Changing a minibinder against nucleoside diphosphate kinase

The target is nucleoside diphosphate kinase from Acetivibrio thermocellus.

Target sequence: MERTLVILKPDSVKRKLVGEIISRFEKRNFTILHLKMMNIDRELACEHYSHVKDKPFFNDMIDYITSGPVVVMVLSGYRVIEAVRSMVGATSNFDSKPGTIRGDYGYHRFENLIHASDSCESAEIEIKRFFPELDS

Starting binder sequence: SAAERERQRDLEMLVAQARLWDRLKREGGDPVVIKRVVVMLAQILDDNPSITSADMDALERKVEAAEQ

Folding the sequences together gives this model.
Amino acid sequence: MERTLVILKPDSVKRKLVGEIISRFEKRNFTILHLKMMNIDRELACEHYSHVKDKPFFNDMIDYITSGPVVVMVLSGYRVIEAVRSMVGATSNFDSKPGTIRGDYGYHRFENLIHASDSCESAEIEIKRFFPELDS
Amino acid sequence: SAAERERQRDLEMLVAQARLWDRLKREGGDPVVIKRVVVMLAQILDDNPSITSADMDALERKVEAAEQ
Repeated sequence: MERTLVILKPDSVKRKLVGEIISRFEKRNFTILHLKMMNIDRELACEHYSHVKDKPFFNDMIDYITSGPVVVMVLSGYRVIEAVRSMVGATSNFDSKPGTIRGDYGYHRFENLIHASDSCESAEIEIKRFFPELDS
Repeated sequence: SAAERERQRDLEMLVAQARLWDRLKREGGDPVVIKRVVVMLAQILDDNPSITSADMDALERKVEAAEQ
């Protein structure tokens, strides 16, 4: 069964949207395989953004993603990667349609609430990265 | 394709935000504005994991050339 990784960003946690967002995935009949709240440490953040590690803004991005707790989950279901990204909405909250997470709850053009894997390849890499305990 | 046009639009926004970040850092800009720009950089990269430093560098060079 296809799997995806979802991260509820620190702004979702701070705004108390965690339960609401999880409820949407359950109502779409996706299976939650794994779920945890965690603080992303700097090593993990550097791995996640390693493709832009040479950029001058890199350390500022690391400071941002490590600034508060996140909720991380693995979802499974029929075409779950495409389905979840459709539920999330566009990168900019203002381009996101009503009915999407970003369209319903995004307040400003930044703080877009949620990350979801964009491909099967990315999903499996991200699952291993955020849930390394599953491989040992 | 529509996906390629969206990715290109996101790459353009990413470079614009990176250039804004650089200017704000050089000029001692408002820390609140800098933080917002950083959040925008992260959002675009999160949604576009295929965008690389090389993609950004190539577009940066085009933008600088057009400003001549």

All structures and outcomes described here are computed predictions about the binding interface, not measurements.

1. The first candidate changes the starting binder with W21Y, V39G and A42I. In helix 1, W21 rests against target P56, F57 and D60 and hydrogen-bonds to D60. In helix 2, V39 touches target Y64, F110 and E111, while A42 touches target M61 and Y64. The variant is predicted to gain a little affinity and becomes the working design. Y21 keeps the old contacts and adds a hydrogen bond to the backbone of target P56. The G39 backbone bonds to target N112, which I42 now also reaches. Removing the valine may make room for the isoleucine, but no single change can take the credit.

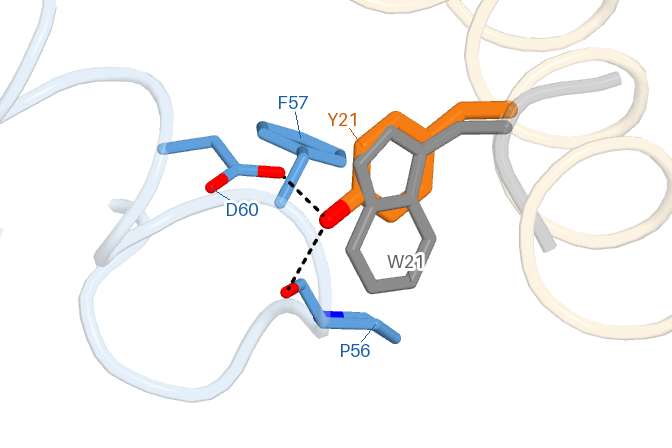
W21Y, with the old side chain in gray, the new one in orange, and target P56, F57 and D60 in blue. Each close-up shows one of several predicted models, with close polar atoms joined by dashes; the text counts only contacts that most of the models share.

2. M40R replaces a helix 2 methionine that lies against target F110. With M40R, the binder is expected to grip the target about the same, so the working design stays. R40 still touches F110, probably because the hydrocarbon stretch of arginine can meet an aromatic ring much as methionine does.

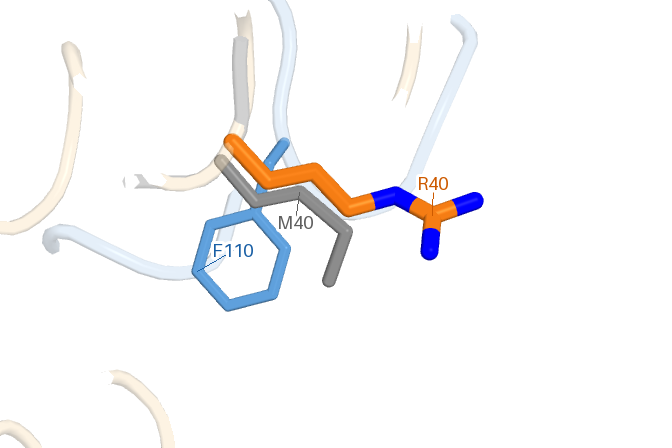
M40R beside target F110.

3. D10N and M13R both fall in helix 1, where D10 hydrogen-bonds to target T91 and M13 touches target F110. Predicted affinity holds under these changes, and neither is kept. N10 touches T91 without the hydrogen bond, while R13 leaves F110 for a salt bridge with target D95. The new charge pair may offset what is lost.

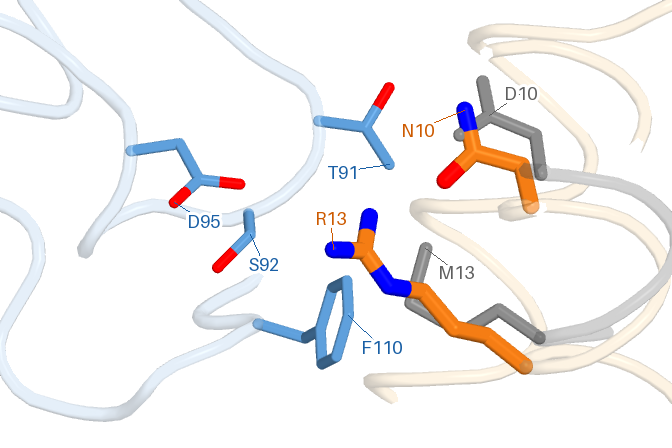
M13R and D10N with target T91, S92, D95 and F110.

4. M40T puts a short, branched side chain in place of the methionine next to target F110. There is reason to expect that it makes binding slightly stronger, and it joins the working design. T40 retains the F110 contact, while binder S53 loses a backbone hydrogen bond with target H51. A compact residue may fit a little more easily here, though the contacts do not explain the gain.

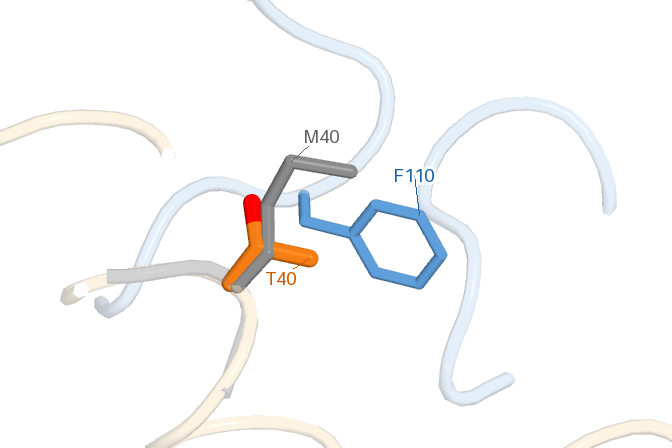
M40T beside target F110.

5. This candidate combines T40R, L41M and A54E. In helix 2, T40 touches target F110 and L41 touches target F57; A54, in helix 3, has no steady partner. The set has a neutral influence on modelled binding and is left behind. R40 and M41 meet the same rings as before, and E54 finds no lasting contact. Any advantage of threonine over arginine seems small or masked by the accompanying changes.

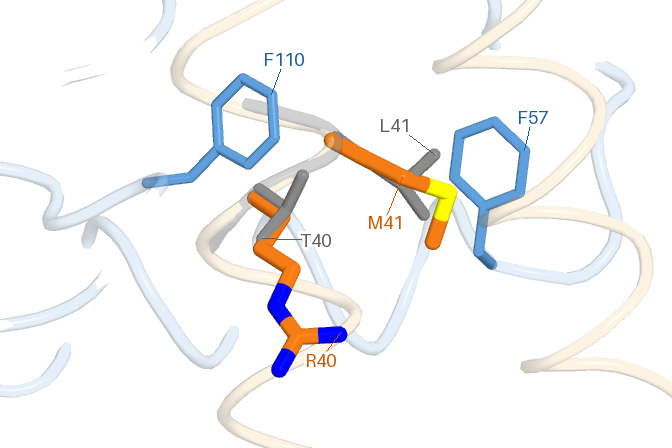
T40R and L41M with target F57 and F110.

6. M13R is now paired with T52G. Binder M13 rests on target F110, while T52, in the loop before helix 3, makes no steady target contact. The variant is predicted to keep the affinity of the working design, which stays in place. R13 trades F110 for a salt bridge with target D95 but also approaches the positive target R109, so attraction and repulsion may cancel. G52 only grazes target H51 and V52.

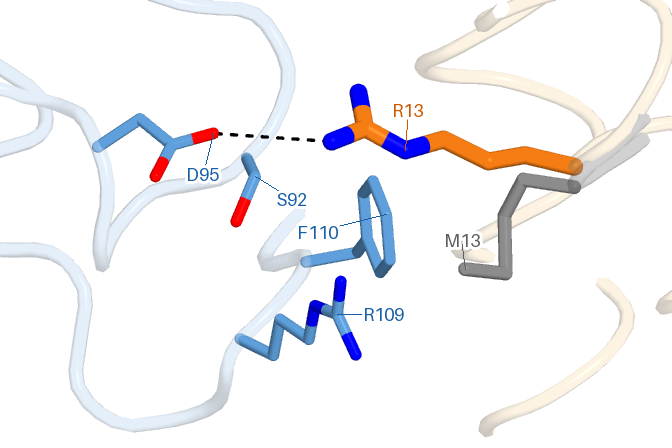
M13R with target S92, D95, R109 and F110.

7. L41I moves the branch point of the helix 2 side chain that touches target F57. With L41I, the modelled binder grips about as well as before, and the change is not adopted. I41 still meets F57, and binder R9 gains a salt bridge with target D95. Leucine, methionine and isoleucine all reach the ring, suggesting that the exact shape of this hydrophobic residue matters little.

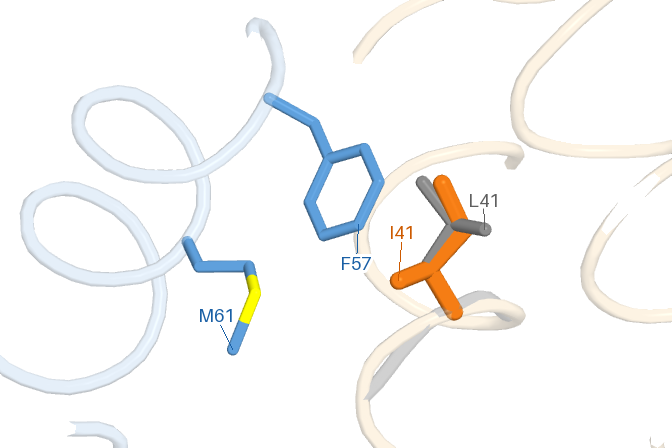
L41I with target F57 and M61.

8. Y21W restores the starting tryptophan, and T40A shortens position 40 further. Binder Y21 lies against target P56, F57 and D60, hydrogen-bonding to D60 and the P56 backbone, while T40 touches target F110. As a result of the pair, predicted affinity increases, and this becomes the working design. W21 keeps all but the P56 hydrogen bond, and A40 still reaches F110. Binder D10 now engages target T91 and binder Q17 meets target F110, although G39 loses its bond to target N112. Helix 1 may settle closer to the target, but the contributions of the two changes cannot be separated.

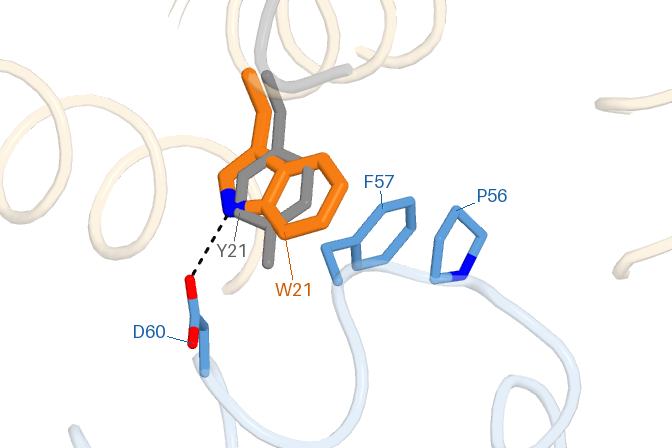
Y21W with target P56, F57 and D60.

9. G39Q and M56V come together. Binder G39 only brushes target Y64 and N112, while M56, in helix 3, lies across target K55 and F57. There is reason to expect binding that is neither stronger nor weaker, so the working design stands. Q39 fits against Y64 and N112 and hydrogen-bonds to target D11, Y64 and, through its own backbone, N112. V56 no longer reaches F57, and binder D10 and M13 lose their contacts with target T91 and F110. Gains and losses plausibly balance.

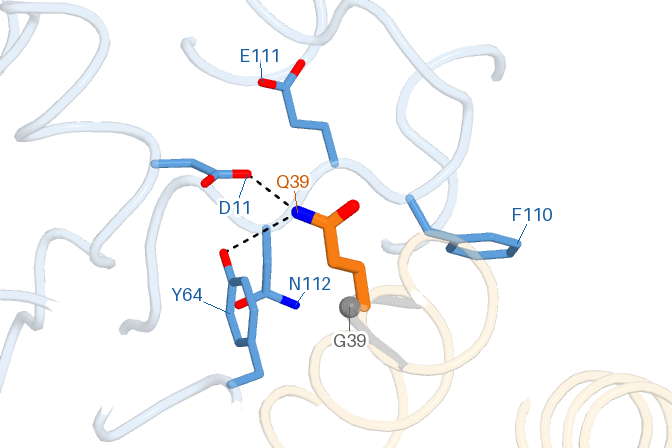
G39Q with target D11, Y64, F110, E111 and N112.

10. G39L, on its own, adds a hydrophobic side chain where glycine skims target Y64 and N112. In the prediction it slightly disfavors binding, and glycine is retained. L39 touches both residues and bonds to N112 through its backbone, but binder D10 and Q17 let go of target T91 and F110. Bulk here may displace helix 1, and leucine lacks the side-chain hydrogen bonds with which glutamine could compensate.

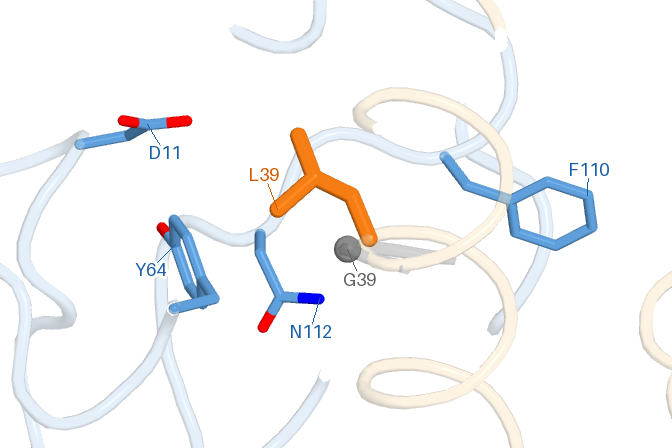
G39L with target D11, Y64, F110 and N112.

11. K35F and V38F bring aromatic rings into helix 2. K35 touches target Y64, and V38 nestles among target D60, M61 and Y64. The variant is predicted to lose a great deal of affinity and is discarded. F35 still meets Y64, but F38 keeps only D60. Binder D10, M13 and Q17 also lose contacts with target T91 or F110. A ring may be too large for the valine's niche, although K35F could share the blame.

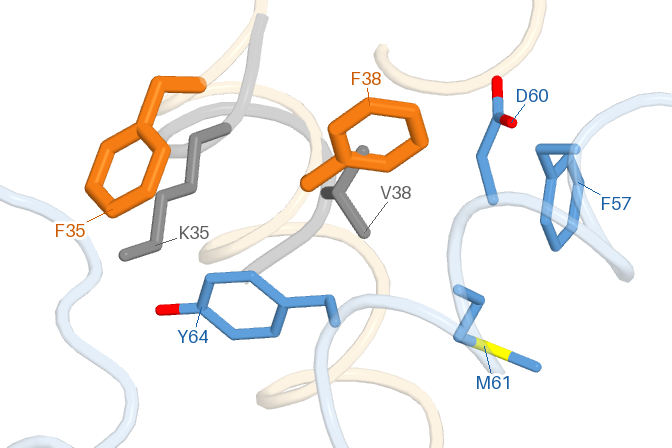
V38F and K35F with target F57, D60, M61 and Y64.

12. V38I adds a single carbon to the valine lying among target D60, M61 and Y64. With V38I, the binder is expected to hold the target about equally well, and valine stays. I38 preserves all of those contacts, which suggests that the niche has room for a modestly larger branched side chain.

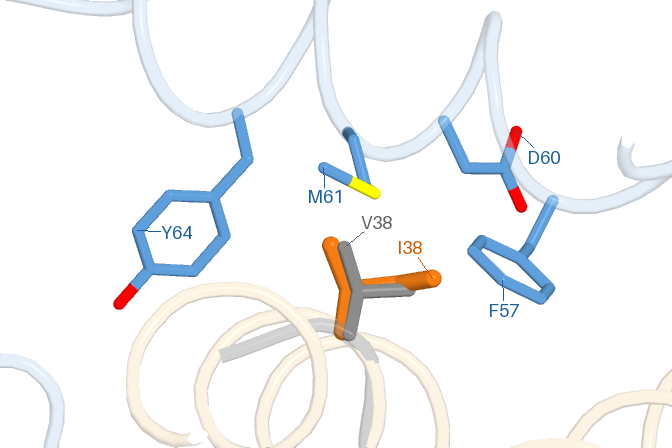
V38I with target F57, D60, M61 and Y64.

13. This candidate carries M13L, V38I and D47Y. M13 touches target F110, and V38 touches target D60, M61 and Y64. D47, late in helix 2, forms a salt bridge with target R102, hydrogen-bonds to target T91, and bonds through its backbone to target R85. As a result of these changes, predicted affinity decreases, and none is kept. L13 and I38 retain their partners. Y47 keeps the backbone bond, lies against target R85, A90 and T91, and bonds to the backbone of target G89, but loses the salt bridge and the T91 hydrogen bond. Since V38I alone is neutral, the missing charge is a likely cause, though M13L is not ruled out.

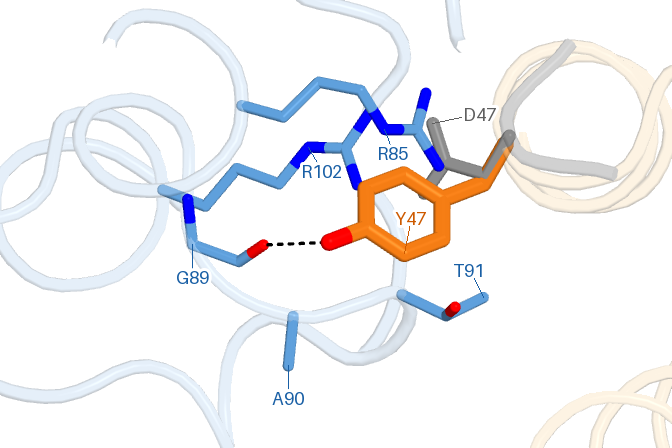
D47Y with target R85, G89, A90, T91 and R102.

14. D47W replaces the same aspartate, the partner of target R85, T91 and R102, while M56E replaces the methionine against target K55 and F57. There is reason to expect weaker binding, so the working design is unchanged. W47 spreads over target R85, V88, T91, R102 and A116, without the salt bridge or the T91 hydrogen bond. E56 keeps its neighbors and adds a salt bridge to K55. Although D47W is not tested alone, broader contact again seems a poor substitute for a negative charge beside arginines.

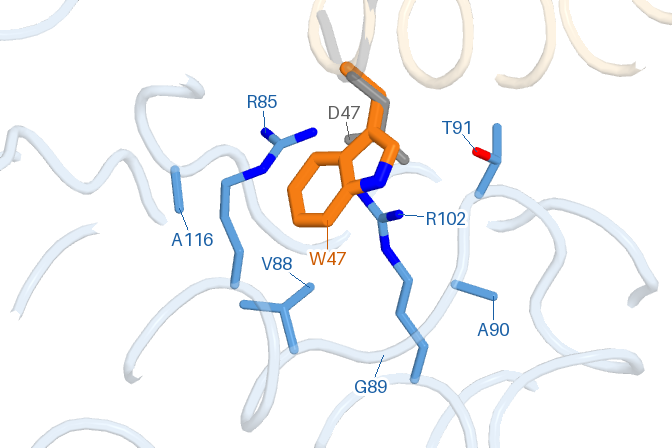
D47W with target R85, V88, G89, A90, T91, R102 and A116.

15. M13R now appears by itself, replacing the helix 1 methionine on target F110. Its influence on computed binding is neutral, and methionine is retained. R13 keeps the F110 contact this time and forms a salt bridge with target D95, but it also sits near target R109. A salt bridge may bring little when it comes with a like charge close by.

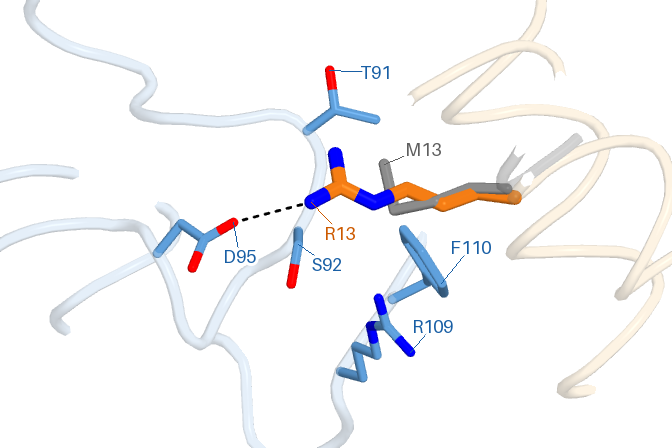
M13R with target T91, S92, D95, R109 and F110.

16. D10S and W21Y alter helix 1. D10 touches and hydrogen-bonds to target T91, while W21 covers target P56, F57 and D60 and bonds to D60. The variant is predicted to match the affinity of the working design and is not carried forward. S10 has no steady contact, while Y21 keeps the tryptophan's partners and adds a bond to the P56 backbone. Either both changes matter little or their effects offset each other.

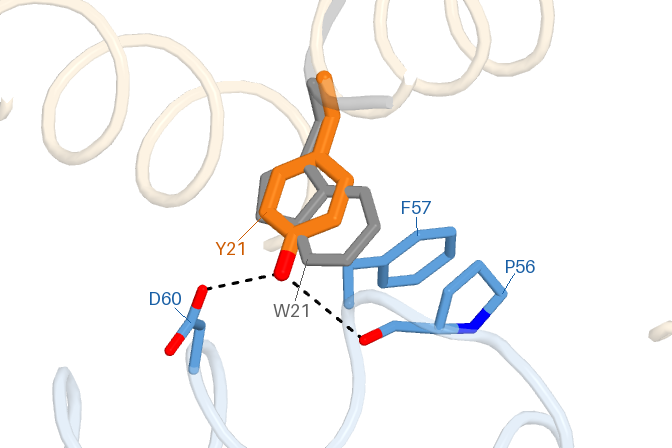
W21Y with target P56, F57 and D60.

17. I51T puts a polar residue in the binder loop after helix 2, where isoleucine makes only glancing contact with target H51. With I51T, the predicted grip is about the same, and the working design stays. T51 just brushes target H51 and V52, while binder S53 gains hydrogen bonds to the H51 backbone. This side chain is probably too peripheral to matter much.

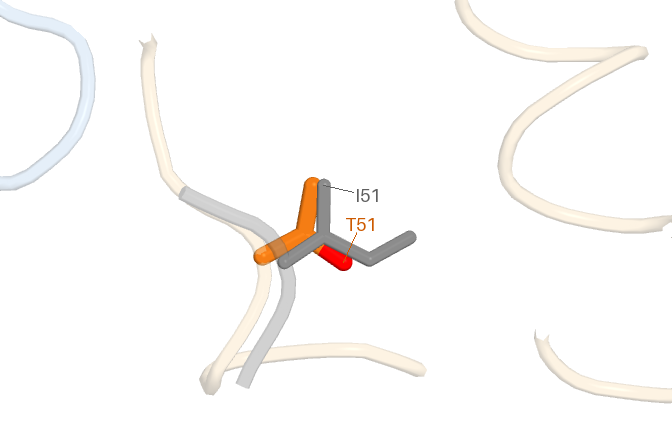
I51T, with no target residue close enough to be drawn.

The best design overall is candidate 8, which differs from the start by V39G, M40A and A42I. It is predicted to bind far better than the starting binder, and its interface is modelled with confidence.

Final binder sequence: SAAERERQRDLEMLVAQARLWDRLKREGGDPVVIKRVVGALIQILDDNPSITSADMDALERKVEAAEQ

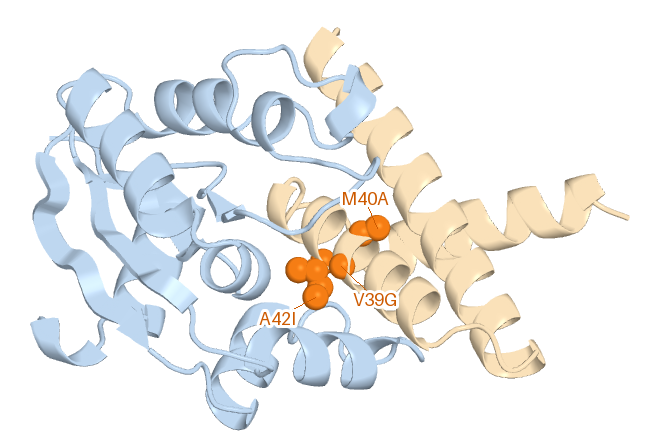
The whole final complex, with the target in pale blue, the binder in pale orange, and the side chains that differ from the start as orange spheres.

Against this target, the predictions favor a binder whose helix 2 lays moderately sized hydrophobic side chains along target F57, M61 and Y64. That means valine or isoleucine at binder position 38, leucine or a similar residue at 41, and, in the best design, I42 and L45. They lean toward small residues at binder positions 39 and 40, although glycine and alanine each arrive alongside other changes. An aromatic residue at binder position 21, tryptophan or tyrosine, covers target P56 and F57 while hydrogen-bonding to D60.

Around this core, the predictions favor keeping binder D47 opposite target R102 and T91. Binder D46, K25 and D57 form salt bridges with target K9, D60 and K55, respectively, though no candidate tests their importance. The changes tried at binder positions 10, 13, 51, 52, 54 and 56 bring no evident gain. The choices to avoid, as far as the predictions go, are phenylalanines at 35 and 38 together, an aromatic residue in place of D47 and, more mildly, leucine at 39.